Some protein surfaces offer a binder one obvious pocket, but this one is a run of loops. Oily side chains sit beside prolines and glycines, acids and lysines are scattered among them, and stretches of backbone lie open. A binder has to cover the grease, answer the charges it meets, and avoid burying any charge without a partner. The target was the anaerobic ribonucleoside-triphosphate reductase-activating protein, an iron-sulfur enzyme that switches its partner reductase on by installing a radical. The structures were modelled, and every effect on binding I report was likewise a computed judgement of the interface, with no experiment behind it.

The target's sequence, possibly one domain of the protein: MGSVLRLAGVAEDSIVDGPGLRLAIFVQGCPHNCPGCHNPETHDSSGGYDFSVEDIIQKLQKNPLLDGITLSGGEPLCQPVPLVQLALSAQKMGKNVWLYTGFTWEQVLQMREKDDAVRALLDQVDVLVDGPFIQSQRSLELHFRGSSNQHLIDVQKSLEADIDHPILWE

The binder we started from, a 69-residue minibinder: NEEELEEEFEELMELFEDVMERMSERFERLLEEAGGNPKAAERLREIFEETAEKVFEKFIERVREEFLQ

Co-folded model of the target and the binder:
């Protein structure tokens, strides 16, 4: 499959983009305009570079010490089709999938109802970190979140039980 | 065959060394960016130490399973 993803960058062996050792993928393009955003260069959908999804999968295959993959950057839910392929491959290798989005869980559920690729991607995500970064709620003491309005959501448990009341990942 | 096992062991050793080097370089950059904030620096050291320990344990377990039995 010749799927292509528009990237701002890749962080191999990241320790700050989720639990354990991560392959962190920063996509290009973001419709959010969060004040104080740490990655403002990822906002322009015409920026970044095209990169083969298969080459990302090979990075994951070559490093058995990785715990998982983190989908972040601009807004990953704006490129769901190529990310489905990547997430499926990670799950097949036993690597967990974390996704950071500026959309709230409620907005993500609405996108899931209207976009089959978003639905397919979420079926392969273990933890979703939802919500925009809000600078007034920033805390350096938060684990895996930039601001206290964001939630760490166990996606599969939430979709299985009661999607209107998401189950938080501990 | 011993030649293939030695090559596989060397490849795993090189990977481990590369991972530790990249983790260390990233950690040093993050400490510089956190400069002057002692709580952020302490958090980063805790994350690095915990992660490095887990990576080392995974490497040792893989060596044991594949080469030492």
């Amino acid at each position: 499959m010749g799927s292509v993803l528009r990237l701002a960058g890749v962080a191999e062996d990241s320790i700050v983009d989720g639990p354990g050792l991560r392959l962190a993928i920063f996509v290009q393009g973001c419709p959010h305009n969060c004040p104080g955003c740490h990655n403002p260069e990822t906002h322009d959908s015409s920026g970044g570079y095209d990169f083969s999804v298969e080459d990302i999968i090979q990075k994951l295959q070559k490093n058995p010490l990785l715990d998982g993959i983190t989908l972040s950057g601009g807004e990953p839910l704006c490129q769901p089709v190529p990310l489905v392929q990547l997430a499926l491959s990670a799950q097949k290798m036993g690597k967990n999938v974390w996704l950071y989005t500026g959309f709230t869980w409620e907005q993500v559920l609405q996108m899931r109802e209207k976009d089959d690729a978003v639905r397919a991607l979420l079926d392969q995500v273990d933890v979703l970190v939802d919500g925009p970064f809000i600078q007034s709620q920033r805390s350096l003491e938060l684990h895996f979140r930039g601001s206290s309005n964001q939630h760490l959501i166990d996606v599969q448990k939430s979709l299985e039980a009661d999607i209107d009341h998401p189950i938080l990942w501990e | 065959n011993e030649e293939e096992l030695e090559e596989e062991f060397e490849e795993l050793m090189e990977l481990f060394e590369d991972v530790m080097e990249r983790m260390s370089e990233r950690f040093e950059r993050l400490l510089e960016e956190a400069g002057g904030n002692p709580k952020a620096a302490e958090r980063l050291r805790e994350i690095f130490e915990e992660t490095a320990e887990k990576v080392f344990e995974k490497f040792i377990e893989r060596v044991r399973e594949e080469f030492l039995q």

Two of the binder's helices did the work. On helix 1, L15 and F16 lay against the target's L65, and R22 formed a salt bridge with its D13. On helix 2, I47, F48 and T51 met I15, while K39 and K58 paired with the acids E141 and D67. Each round altered the best design so far, the incumbent.

The opening round combined M23I, F27Y and E65R. Following these replacements, the target was predicted to be bound better than by the starting design, so all three were carried forward. On helix 1, M23 had packed on the target's I15 and L21; I23 packed on D13 and I15. Y27 only grazed I15, and position 65, on helix 2, had no steady contact before or after. The contacts don't show which replacement earned the gain.

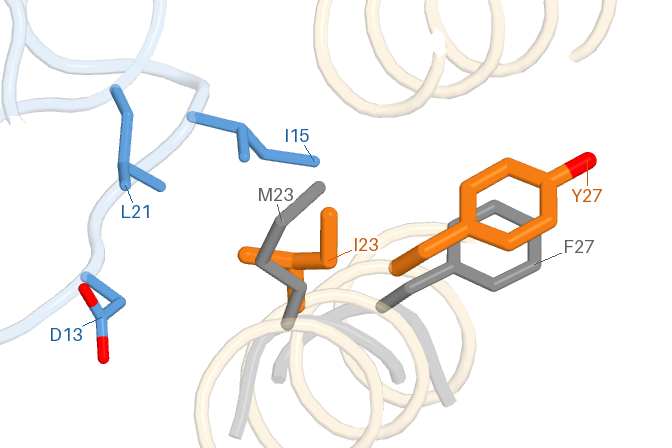
M23I and F27Y near the target's D13, I15 and L21, with old side chains in gray, new ones in orange and target residues in blue. In every panel, a dashed line is a polar contact in that particular model; the description keeps to bonds found in a majority of the models.

Next came R26T, alone, on helix 1. If tested, it was expected to come out level with the incumbent, which stayed. R26 had hydrogen-bonded to the backbone of the target's D13; the shorter T26 lost that bond and merely brushed I15. The bond was perhaps worth little in this pose.

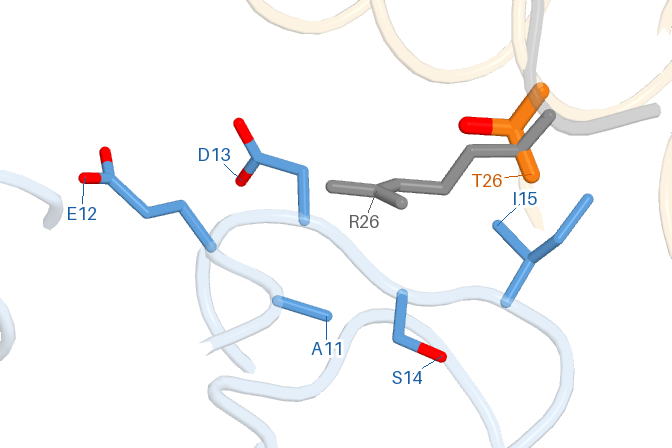
R26T beside the target's E12, D13 and I15.

The following round paired R26N with A40F. Looking at the two together, the predicted verdict was neutral, and the incumbent stayed. N26 also lost the backbone bond, keeping only a light touch on D13. On helix 2, A40 had packed on the target's L140, but F40 found no steady contact. The pose shifted, so the contacts don't say what balanced those losses.

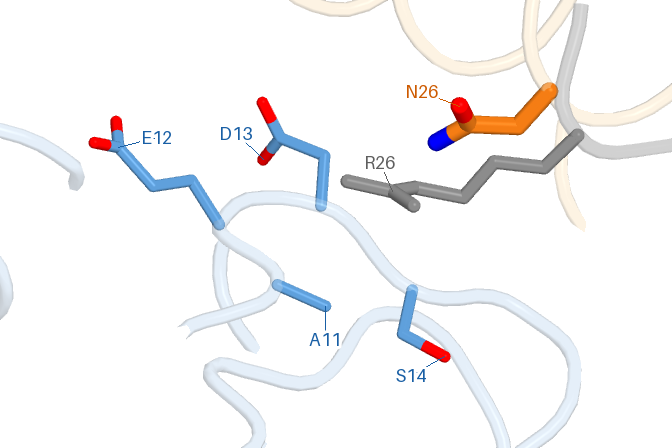
R26N beside the target's E12, D13 and S14.

Then helix 2 took I47F, K58V and F59M together. With the binder carrying them, its affinity was predicted to fall sharply, and they were dropped. I47 had packed on the target's I15, and F59 had grazed L65. K58 had packed on L65 and paired with D67, though it also sat near the like-charged K95. Valine cannot make that charge pairing, but the model gave no reliable placement for the new side chains, so the blame can't be divided.

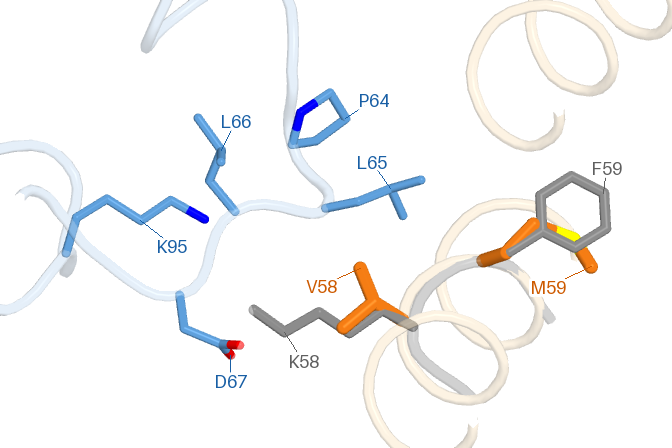
K58V and F59M, laid onto the earlier design's pose, near the target's L65, D67 and K95.

I23Y, N37F and K58Q made up the next round. Per the model, this set probably impaired recognition of the target, and severely; the incumbent stayed. I23 had packed on D13 and I15, N37 sat in a binder loop without steady contact, and K58 held its place by L65 and D67. No trustworthy new pose emerged. One possible reason is that tyrosine was too bulky for the spot isoleucine had filled.

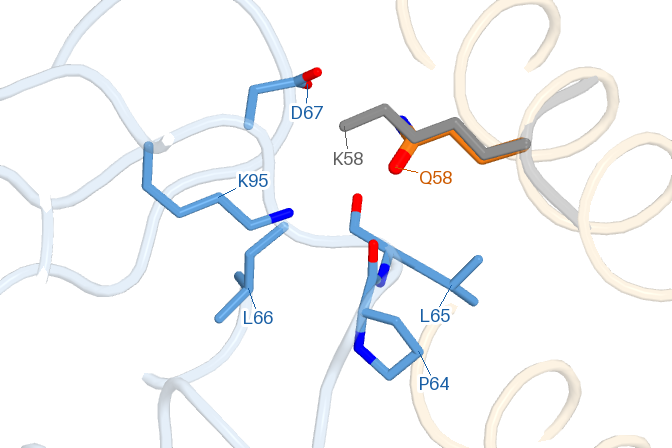
K58Q, laid onto the earlier design's pose, near the target's L65, D67 and K95.

After that, helix 2 received K39L, F48L and T51I. The combined change was predicted to hurt binding badly, and it was rejected. K39 had lain against the target's E141, F48 against I15, and T51 against I15, G20 and L21. The new contacts could not be read with confidence. Leucine gave up the aromatic ring at 48, and isoleucine gave up threonine's hydroxyl, but the round doesn't separate those losses.

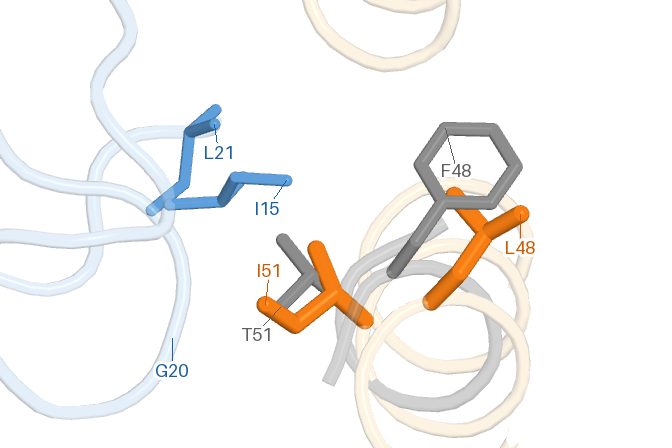
T51I and F48L around the target's I15, G20 and L21.

V19T and L44Q came next. Following this pair, the target was predicted to be bound about as well as by the incumbent, which stayed. On helix 1, V19 had packed on D13 and L21; T19 packed on L21 and L65. On helix 2, L44's slight touch on V16 disappeared. The pose shifted, bringing R43 against E141 and both K54 and K58 against D67. Threonine is close to valine in size, which may be why the swap was tolerated.

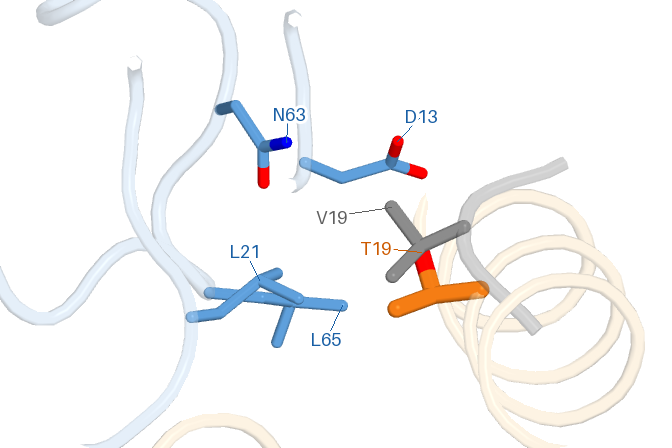
V19T near the target's D13, L21 and L65.

N37A, A40L and K58E followed. If tested, the trio was expected to come out level with the incumbent, so nothing changed hands. A40 lost its packing on L140, and E58 gave up both L65 and the pairing with D67. In a shifted pose, the binder's F16 reached I15 and R26 hydrogen-bonded to the backbone of L66, though E7 came near the like-charged E141. Those new contacts may have made up for the lost ones.

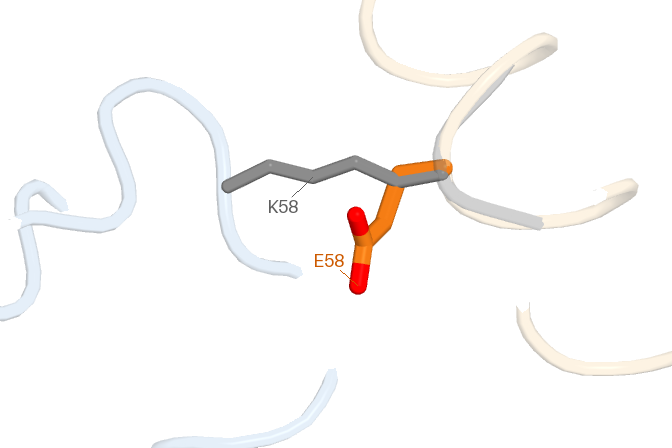
K58E, with the old binder laid onto the new pose and no target residue close enough to be drawn.

Two replacements on helix 2, K39Q and T51S, were tried next. Looking at them together, the predicted verdict was strongly unfavorable, and the incumbent stayed. K39 had packed on E141, and T51 on I15, G20 and L21; neither newcomer could be placed reliably. Serine keeps threonine's hydroxyl but loses its methyl, which may have mattered against such an oily patch.

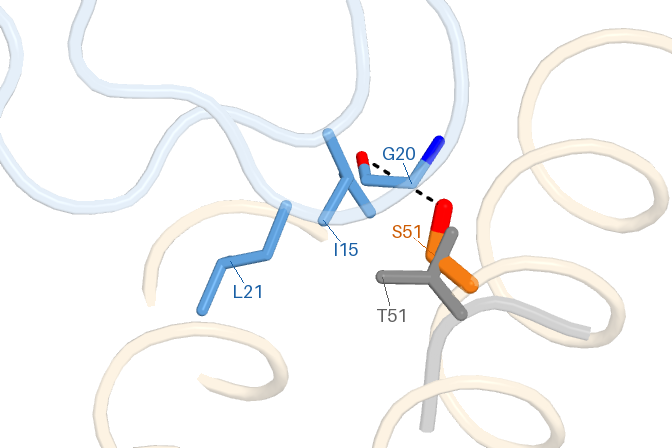
T51S around the target's I15, G20 and L21.

R26V, K39R and T51H formed the next set. With the binder carrying them, its affinity was predicted to drop steeply, and they went no further. R26's bond to the D13 backbone, K39's packing on E141 and T51's contacts with I15, G20 and L21 all vanished, with nothing steady replacing them. Histidine is much larger than threonine and may not have fitted there.

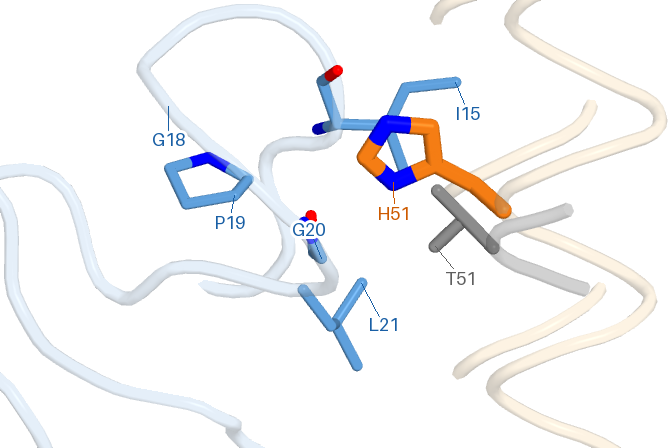
T51H near the target's I15, P19, G20 and L21.

L15K, L44Y and K58R were next. Per the model, they probably impaired recognition of the target, so the incumbent held. On helix 1, L15 had packed on N63, P64 and L65, whereas K15 just grazed I15. Y44 brushed P64, and R58 left L65 and D67 for a faint touch on A11, E12 and D13. A likely contributor was the charge placed where an oily leucine had been.

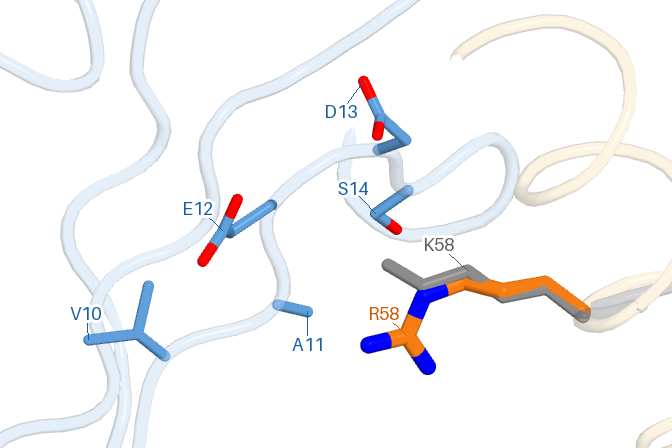
K58R, with the old binder laid onto the new pose, near the target's A11, E12 and D13.

F48E and T51K arrived together. The change was predicted to hurt binding severely, and it was discarded. F48 had packed on I15, and T51 on I15, G20 and L21; the replacements had no dependable pose. Charged side chains probably suited this greasy patch poorly.

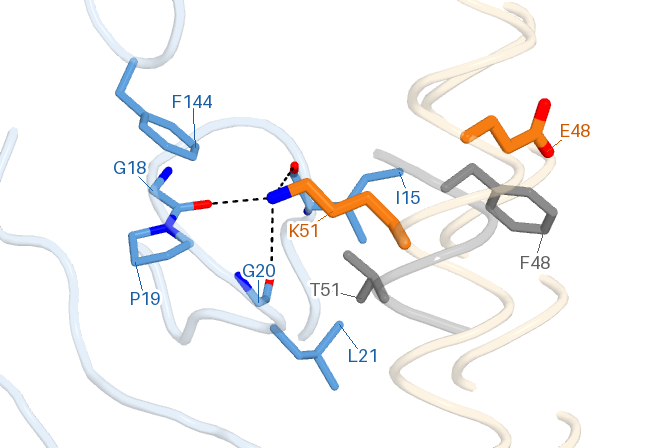
T51K and F48E near the target's I15, G20, L21 and F144.

I23M was then tried alone. Following it, the target was predicted to be bound about as well as by the incumbent, which kept I23. The pose shifted: I23 had packed on D13 and I15, while M23 packed on L21, and E7 came near E141, acid against acid. Both side chains are oily and of similar size. Since this restored the original residue at no clear cost, the first round's gain can't be credited to M23I.

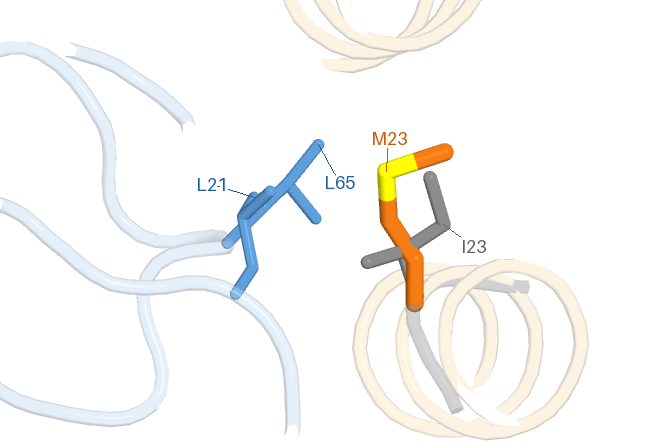
I23M, with the old binder laid onto the new pose, near the target's L21 and L65.

R62I, on helix 2, was also a single replacement. If tested, it was expected to come out ahead of the incumbent, and it was carried forward. Both R62 and I62 packed on the target's P64, and V19 gained packing on L65. Arginine had no charge partner there, so an oily side chain was probably the better match for proline.

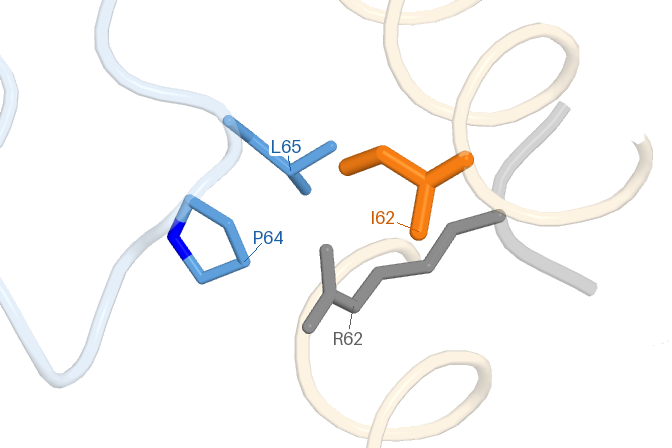
R62I near the target's P64 and L65.

K39I and I47Y came as a pair on helix 2. Looking at them together, the predicted verdict was favorable, and both were carried forward. K39 gave up a salt bridge with E141, and I39 packed on L140 instead. I47 had packed on I15; Y47 packed on V16, H143 and F144 and hydrogen-bonded to the backbone of F144. R43 and T51 also gained hydrogen bonds, to the backbones of E141 and G20, and K54 packed on G20, while L30 lost V16. Tyrosine's mix of ring and hydroxyl plausibly helped, but the round doesn't isolate it from K39I.

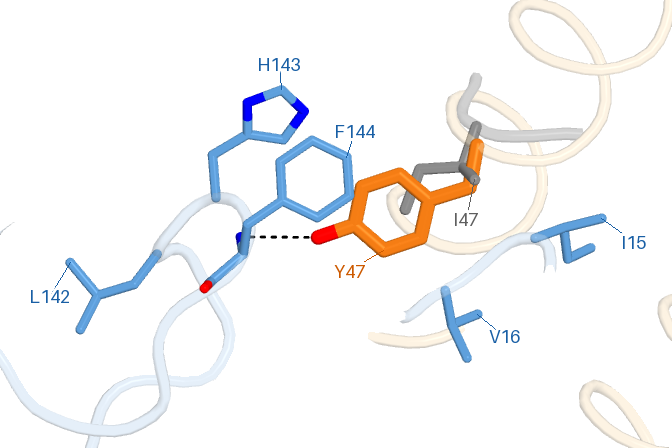
I47Y near the target's V16, H143 and F144.

R26T returned, now with K54R and K58R. With the binder carrying all three, its affinity was predicted to fall, and the incumbent stayed. Both new arginines formed salt bridges with D67, yet T26 lost the bond to D13's backbone and packed on I15. Elsewhere, I39 lost L140, L30 lost I15, and R43 lost its bond to E141's backbone. The added charge pairing apparently didn't cover those losses.

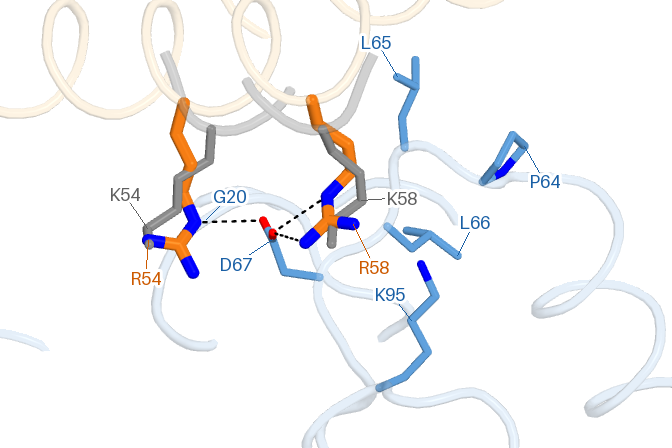
K58R and K54R near the target's L65, D67 and K95.

V19T also returned, beside E53R and K58R. Per the model, the set probably impaired recognition of the target, and badly, so it was not kept. T19 packed on I15, G20 and L21, R53 touched nothing steadily, and R58 left L65 to graze D13. In the shifted pose, F16 lost L65, F48 lost I15 and K54 lost G20. That loss of oily packing is a reasonable explanation, though not one that singles out a replacement.

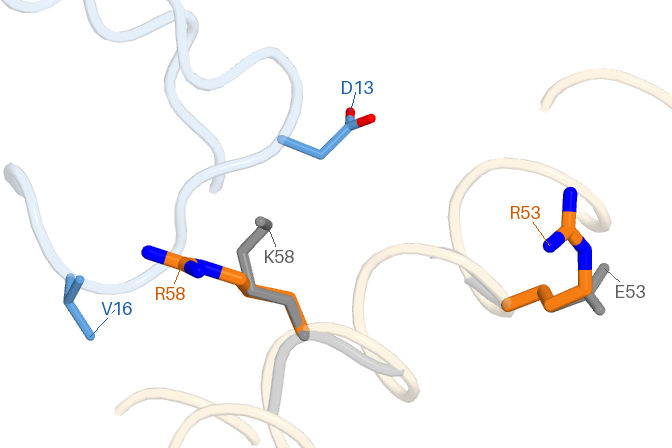
K58R and E53R, with the old binder laid onto the new pose, near the target's D13 and V16.

The overall best was therefore the incumbent carrying M23I, F27Y, E65R, R62I, K39I and I47Y, predicted to bind far better than the starting design.

Its sequence: NEEELEEEFEELMELFEDVMERISERYERLLEEAGGNPIAAERLREYFEETAEKVFEKFIEIVRREFLQ

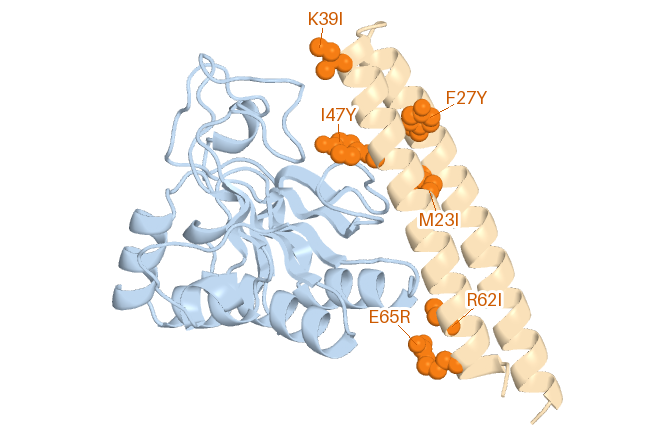
The whole final complex, with the target in pale blue, the binder in pale orange and the side chains changed from the start as orange spheres.

So what does this target want from a binder? The predictions favor an oily face on helix 1: L15 and F16 against L65, V19 against L21 and L65, and I23 against I15. Position 23 accepted methionine as well, but the set containing tyrosine fared far worse. On helix 2, they favor F48 on I15, V55 on L21 and L65, and an oily residue at 62 against P64, the clearest lesson because R62I was tested alone. They also favor Y47 by V16, H143 and F144, with I39 on L140, as a pair.

T51 looks best left as threonine, small, with both a methyl and a hydroxyl, beside I15, G20 and L21. Every set that altered it was predicted to do far worse, though always with other changes. Among the charges, R22 answers D13 and R43 reaches the backbone of E141. R26 bonds to D13's backbone, but losing that bond alone cost little in an early pose. K58 packs on L65 despite nearby K95, and no set that replaced it came out ahead. What the predictions advise against is charge in the oily patches around I15 and L65, and trading that packing for extra salt bridges.